Biochemist: The target is a GCN5-related N-acetyltransferase from Deinococcus sp. 14RED07: MTRFMEIDRENRSVEIGGTWLSRPLWGTGINPEAKFLMLRYAFETEAVIRVQIKSDARNLRSQRAIEALGAVREGVLRHQVILPDGFRRDSVYYSILAEEWPEVKRRLVTRISQGNHRPTPAPGP

The starting nanobody, numbered sequentially along its chain, is: DVQLVESGGGLVQPGGSLRLSCAASESIFKNFALAWYRQGPGEQRELVAVIFKDGETMYADSVKGRFTISRDNAKNMVYLLMSNLRPEDTAVYYCNRFFGDPWGQGTQVTVSS

In silico complex, binder last:
């Protein structure tokens, strides 16, 4: 769900969840990940002090990806969301703070450069 | 004062195309990323597409490959070109700065089945 798009102006925070998107690559260019674009905009243009990120507690892949950014796990909100099929979803919450963003940014830039690098030879061990 | 004005909505057949337009103030256009959101009947408003100042774009999975967001810096305009429209694309479409408020009236898109 991508509905959380409004900044909490009183607390200078925003929640990011749902599907992250990136534009397709063209030619040899690098297309930044949606997470990078959203986080950079939140911290550097909208000057938020906190970004919170939620994930389905059942989605371990998503949780690992969020943790790899350097986001801090804050806990689980039990039955936080009722999904359209009636399932009562537990949500795991993470946060990134403004003072942490420079290091998170560095990690993202490194990962994007490595992941988007077009290998000339076939990958080898 | 309203700083963003949406237009271009209408009734379209499934499989059809439509281009939405958004006129933005110079200050919003120059300083912020711009986005299209939509709200279907009985649904919460959702992000559809974003275009950043540097031209980078993002799309919701549901519209990826069918919708294209673009900007015209000379005219301070943002566009959403919608192709291969489906009944589930029926919604009021809103333009705003990314993470912004308040919201305008939007422009209605109806895809009749």
């Amino acid at each position: 769900m991508t509905r959380f798009m409004e900044i909490d102006r009183e607390n200078r925070s925003v929640e990011i969840g749902g599907t992250w998107l990136s534009r397709p690559l063209w030619g040899t260019g690098i297309n930044p990940e949606a997470k990078f674009l959203m986080l950079r905009y939140a911290f550097e243009t909208e000057a938020v002090i906190r970004v919170q990120i939620k994930s389905d507690a059942r989605n371990l892949r998503s949780q690992r990806a969020i943790e790899a950014l350097g986001a801090v796990r804050e806990g689980v909100l039990r039955h936080q969301v009722i999904l359209p099929d009636g399932f009562r979803r537990d949500s795991v919450y993470y946060s990134i703070l403004a003072e942490e963003w420079p290091e998170v940014k560095r990690r993202l830039v490194t990962r994007i450069s490595q992941g988007n690098h077009r290998p000339t030879p076939a990958p080898g061990p | 004062d309203v700083q963003l004005v949406e237009s271009g909505g209408g009734l379209v057949q499934p499989g059809g195309s439509l281009r939405l337009s958004c006129a933005a103030s110079e200050s919003i256009f120059k300083n912020f990323a711009l986005a299209w959101y939509r709200q279907g009947p009985g649904e919460q408003r959702e992000l559809v597409a974003v275009i950043f100042k540097d031209g980078e774009t993002m799309y919701a999975d549901s519209v990826k490959g069918r919708f294209t967001i673009s900007r015209d810096n000379a005219k301070n305009m943002v566009y959403l070109l919608m192709s291969n429209l489906r009944p589930e694309d029926t919604a009021v479409y809103y333009c705003n700065r990314f993470f912004g408020d308040p919201w305008g009236q939007g422009t209605q898109v109806t895809v009749s089945s």

Structural biologist: The structures and binding effects here, however plausible, are computed rather than measured.

Biochemist: Suppose someone swaps in F52->G on the binder. Is that an upgrade for binding?

Structural biologist: No, a large predicted downgrade. F52, in CDR2, rests against target L37 and Y41. Glycine has no side chain to cover that hydrophobic patch, which may be why no reliable pose emerges.

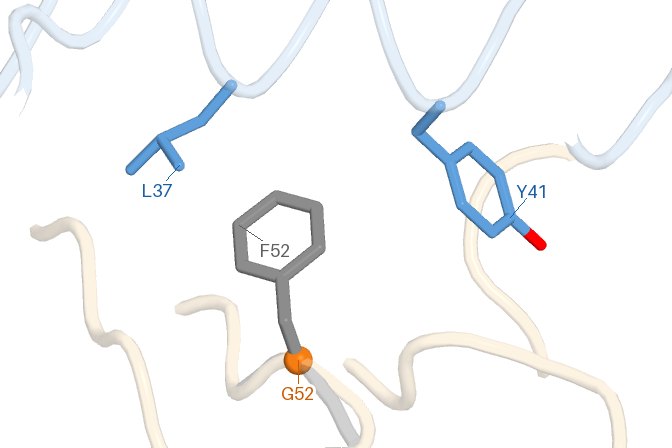
F52->G on the earlier pose, with the old residue gray, the new one orange, and target L37 and Y41 blue. Each close-up shows one of several predicted models, with close polar atoms joined by dashes; only those that persist from model to model count as bonds in the text.

Biochemist: Does F32->L disrupt association with the target?

Structural biologist: Yes, predicted association is badly disrupted. The CDR1 ring lies against target T45 and E46. Leucine is also hydrophobic, yet this candidate cannot be placed with confidence.

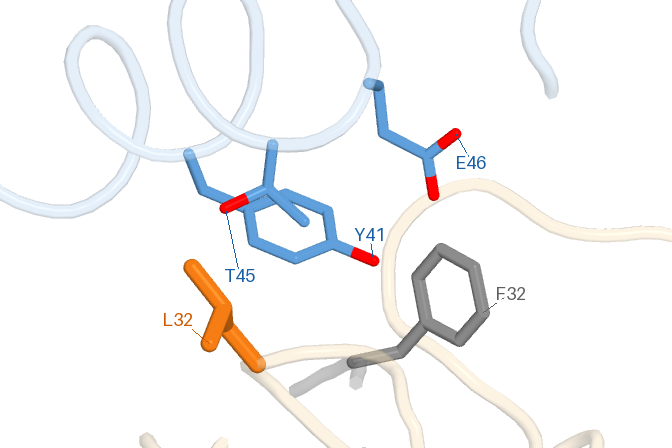
F32->L on the earlier pose, beside target Y41, T45 and E46.

Biochemist: Is binding worse or better with F32->V?

Structural biologist: Far worse, as modelled, and the pose is uncertain. Valine's short, branched shape may fit poorly against target T45 and E46.

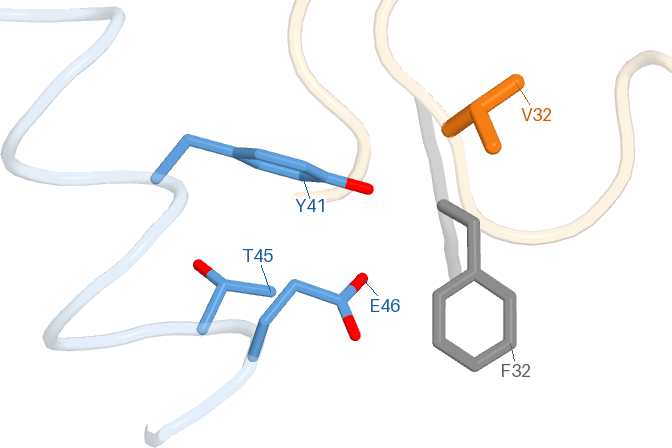
F32->V with target Y41, T45 and E46.

Biochemist: Would F98->Y + F99->Y be an upgrade?

Structural biologist: No, a steep predicted downgrade, without a dependable pose. In CDR3, F98 touches target M38 and Y41, while F99 nestles among target M5, I7, V14, I16, Y41 and A42. Burying hydroxyls there is probably costly, though either replacement could be responsible.

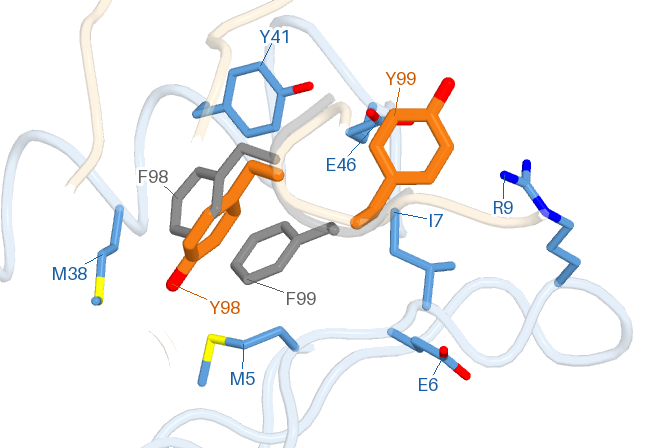
F98->Y + F99->Y on the earlier pose, near target M5, I7, M38 and Y41.

Biochemist: Does F32->V + G100->L disrupt association?

Structural biologist: Yes, severely in the prediction, which finds no clear pose. G100, in CDR3, only grazes target E6 and R9. Since the valine is already damaging alone, this says little about the leucine.

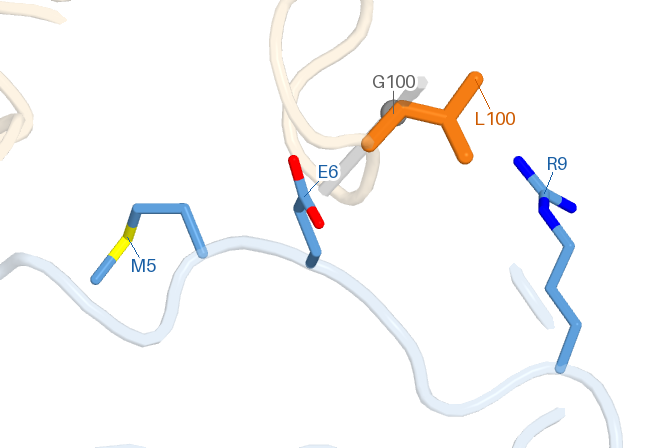
G100->L on the earlier pose, near target M5, E6 and R9.

Biochemist: Is binding worse or better with D54->E?

Structural biologist: Predicted to be better, so this becomes the working design. Either acid at this CDR2 position forms a salt bridge with target R40. The pose shifts, and glutamate's extra methylene may let the charges pair more comfortably.

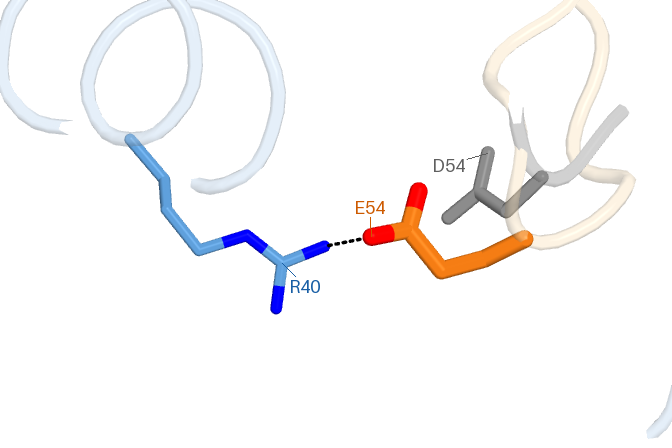
D54->E with target R40.

Biochemist: Suppose someone adds T57->Y + F98->L. An upgrade?

Structural biologist: Yes, a predicted upgrade, and both join the working design. Binder L98 keeps the packing and backbone hydrogen bond with target Y41 but loses target M38. Neither residue at CDR2 position 57 touches the target consistently. The contacts don't explain the gain, and neither replacement can be credited alone.

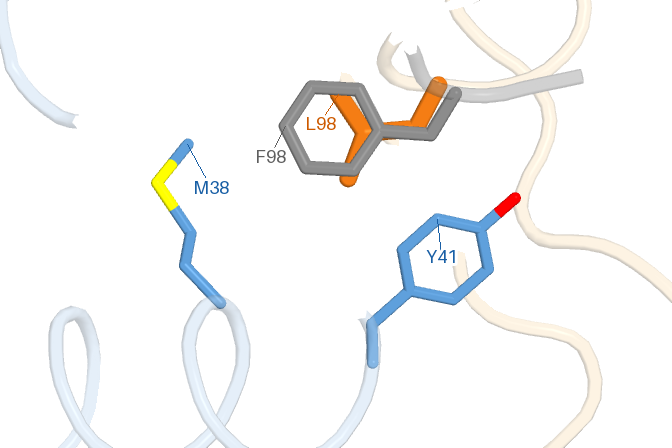
F98->L with target M38 and Y41.

Biochemist: Does L98->R disrupt association?

Structural biologist: Yes, computed association suffers greatly, and no trustworthy pose remains. Where leucine lies against target Y41, arginine brings a long, charged side chain that is probably hard to bury.

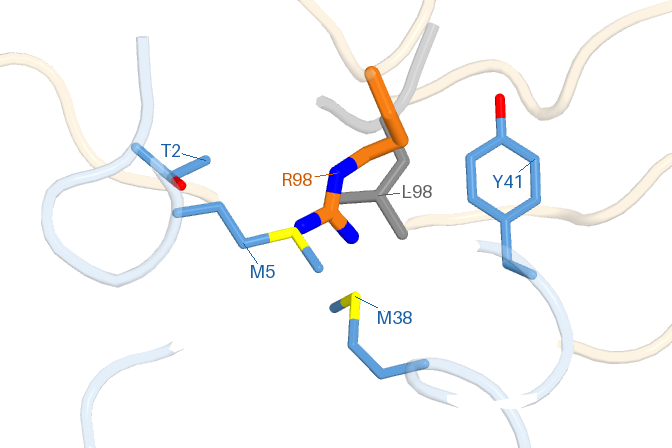
L98->R with target T2, M5, M38 and Y41.

Biochemist: Is binding worse or better with F32->N + Y57->T?

Structural biologist: Far worse, by prediction. The pose moves, and binder position 32 trades packing on target T45 for a hydrogen bond to target Y41. Binder position 57 has no stable contact either way. Lost packing may matter, but I can't separate it from the return to threonine.

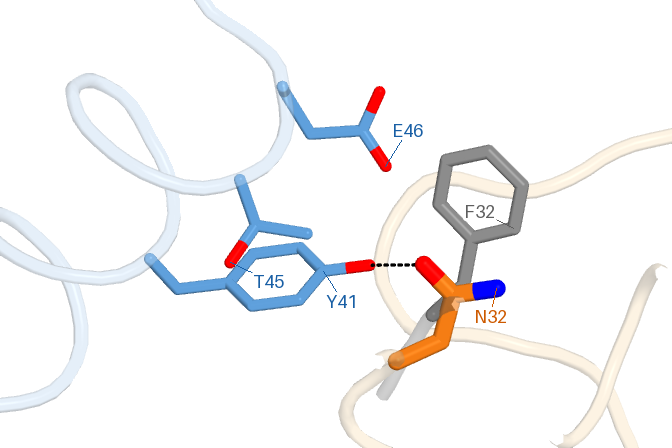
F32->N with target Y41, T45 and E46.

Biochemist: Would swapping in A33->W be an upgrade?

Structural biologist: No, a major predicted downgrade. This small CDR1 residue sits directly against target Y41. An indole probably cannot fit there, consistent with the lack of a settled pose.

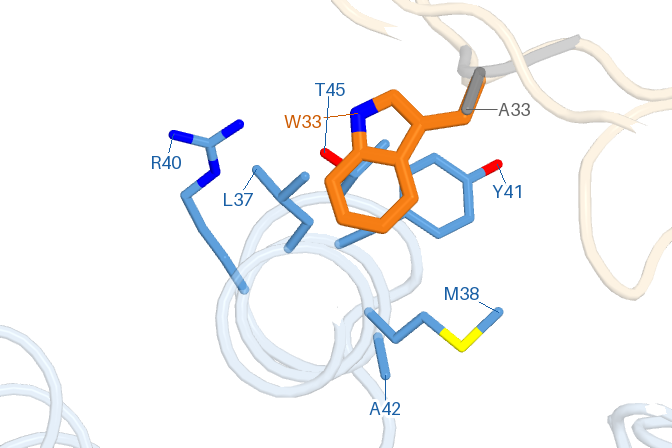
A33->W on the earlier pose, near target L37, M38, Y41 and T45.

Biochemist: Does F52->L disrupt association?

Structural biologist: Yes, modelled association weakens. Leucine keeps target L37 and exchanges target Y41 for M38. The binder shifts, gaining packing on target F4, while its backbone hydrogen bond to target Y41 passes from L98 to A33. Binder L47 and M58 lose target W20 and A34, respectively. Leucine seems only a partial substitute for the ring.

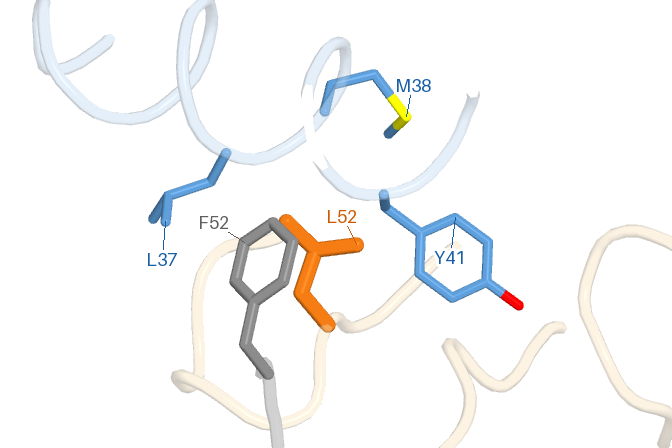
F52->L with target L37, M38 and Y41.

Biochemist: Is binding worse or better with F32->Y + G100->Q?

Structural biologist: Neither; predicted binding is about unchanged, so the working design stays. Binder Y32 lies against target T45 and E46, and Q100 hydrogen-bonds to target R9. The shifted pose adds packing on target F4, but losses include binder D101's salt bridge to target R9 and binder L98's backbone bond to target Y41. These may roughly cancel.

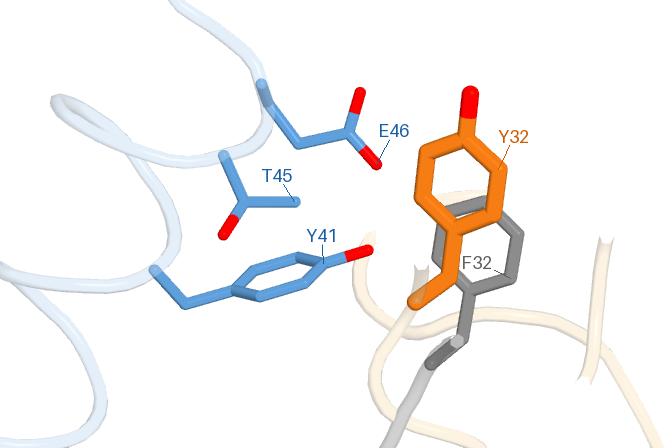
F32->Y with target Y41, T45 and E46.

Biochemist: Suppose someone swaps in R97->W. Is that an upgrade?

Structural biologist: No, a large computed downgrade, with no convincing pose. R97, in CDR3, pairs with target E46 despite the positive target R9 nearby. Tryptophan removes that repulsion, but the lost salt bridge and added bulk probably cost more.

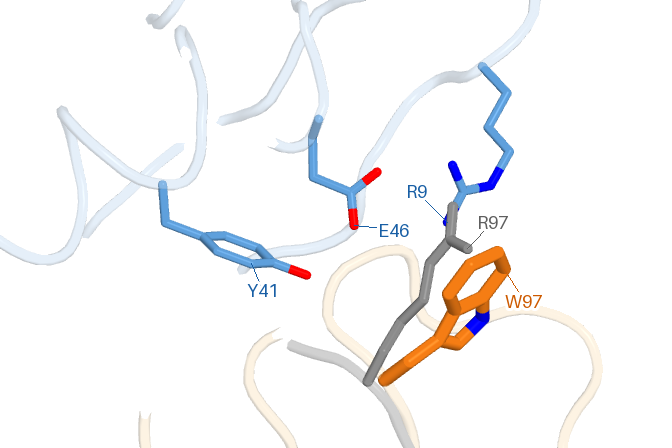
R97->W on the earlier pose, near target R9, Y41 and E46.

Biochemist: Does F32->P disrupt association?

Structural biologist: No, predicted association is essentially unaffected, and proline isn't carried forward. In an adjusted pose it touches target Y41 and T45. Binder N31 gains packing and a hydrogen bond with that tyrosine, while binder F52 leaves it. So position 32 need not be aromatic; perhaps proline shapes the loop in a way leucine and valine cannot.

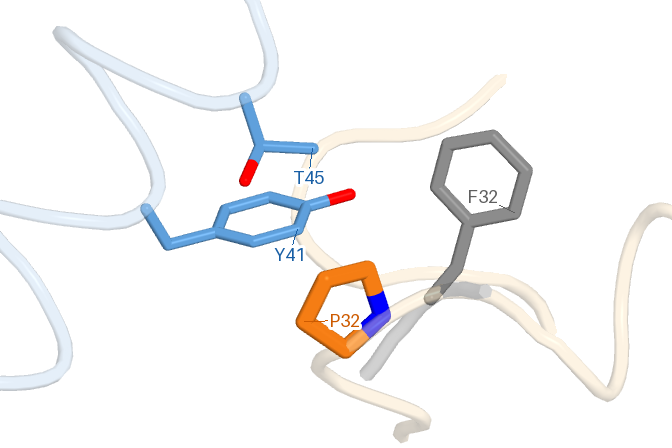
F32->P with target Y41 and T45, the old binder laid onto the new pose.

Biochemist: Is binding worse or better with L98->N?

Structural biologist: Far worse, as computed. Asparagine touches target F4, M5 and Y41 and hydrogen-bonds to the M5 backbone. However, the pose shifts, the backbone bond to Y41 disappears, and binder F32 and L47 lose target T45 and M5, respectively. New local contacts apparently don't repay those losses.

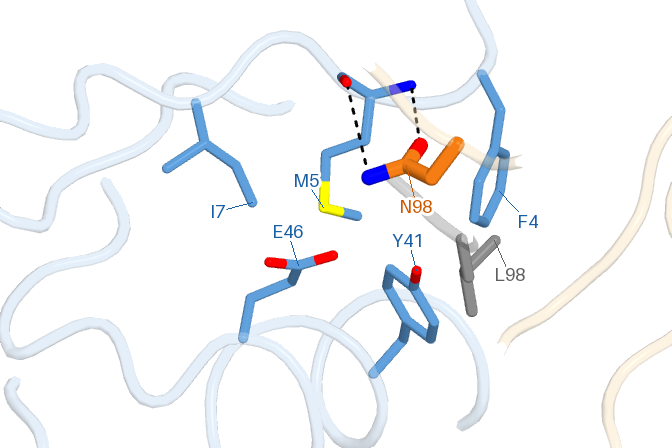
L98->N with target F4, M5, I7, Y41 and E46.

Biochemist: Would A33->E be an upgrade?

Structural biologist: No, a predicted downgrade. Glutamate forms salt bridges with target R40 and K105, but in a different pose, near the negative target E44 and without alanine's contact with target Y41. The original arrangement may have no room for a larger, charged residue.

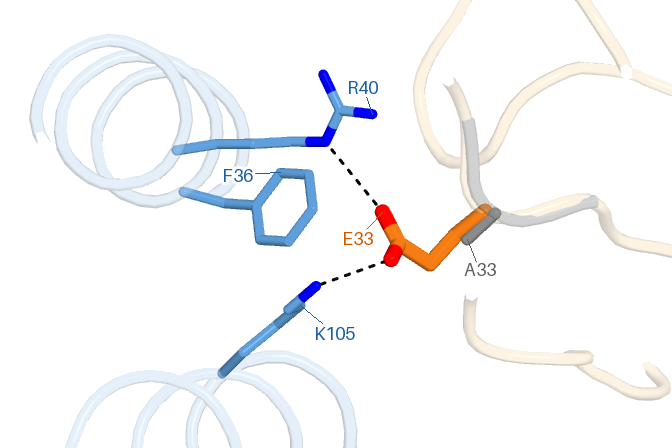
A33->E with target F36, R40 and K105, the old binder laid onto the new pose.

Biochemist: Does L98->K + F99->W disrupt association?

Structural biologist: Yes, heavily in the prediction, leaving the pose unresolved. Lysine puts a charge where leucine meets target Y41, and tryptophan may overfill the pocket around target I7, V14 and I16. Either could account for the drop.

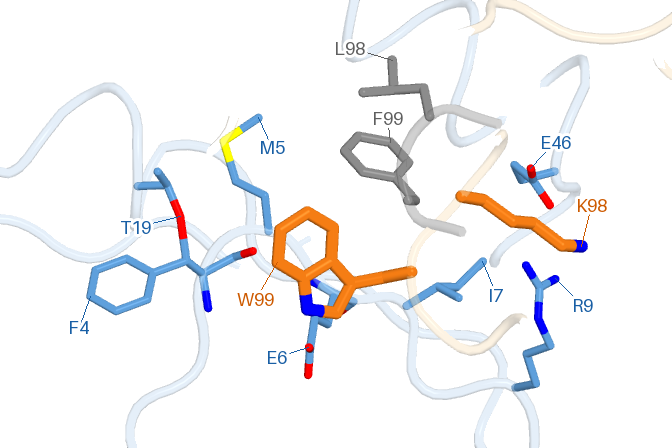
L98->K + F99->W on the earlier pose, near target F4, M5, I7 and R9.

Biochemist: Is binding worse or better with E56->Q?

Structural biologist: Better, by prediction, and it enters the working design. This CDR2 residue stays against target L37 but exchanges a salt bridge with target R40 for a hydrogen bond to target N31. As the pose shifts, binder F52 leaves target Y41, while binder Y57 gains packing and a backbone-to-backbone hydrogen bond with target W26. With binder E54 already pairing with target R40, a second acid may be dispensable.

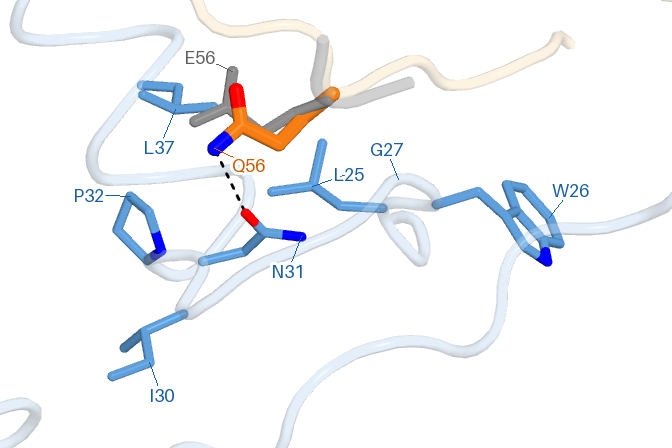
E56->Q with target W26, N31, L37 and their neighbours.

Biochemist: Which design is best overall?

Structural biologist: The one carrying D54->E + E56->Q + T57->Y + F98->L. It is predicted to bind far better than the start, with a confidently modelled interface: DVQLVESGGGLVQPGGSLRLSCAASESIFKNFALAWYRQGPGEQRELVAVIFKEGQYMYADSVKGRFTISRDNAKNMVYLLMSNLRPEDTAVYYCNRLFGDPWGQGTQVTVSS

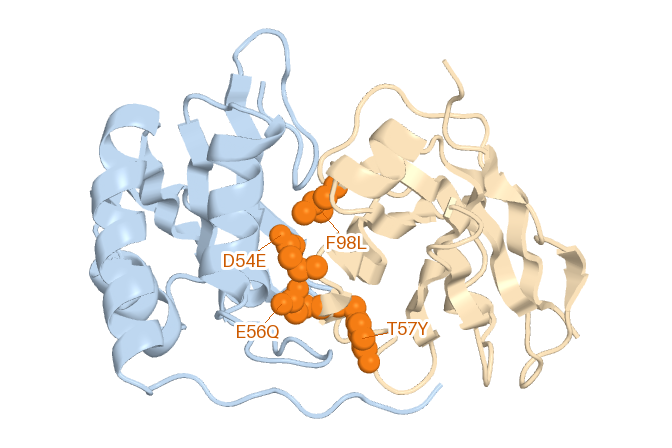
The final complex, with the target pale blue, the binder pale orange, and side chains differing from the start as orange spheres.

Biochemist: What does this target want from a binder?

Structural biologist: The predictions favor a hydrophobic centre around target L37, M38 and Y41. On the binder, that means phenylalanine at 52, a small alanine at 33, a nonpolar residue such as leucine at 98, and F99 reaching toward target V14 and I16. Binder position 32 accepts phenylalanine or proline, and tyrosine at least alongside Q100.

Around that centre they favor matched polar partners: binder E54 with target R40, binder R97 with target E46, and a neutral binder Q56 with target N31. Binder Y57 extends the interface onto target W26.

They disfavor shrinking binder position 52, leucine or valine at 32, bulk or negative charge at 33, tryptophan at 97, and polar or charged residues at 98. Enlarging F99 also looks risky, though it appears only together with replacements at 98.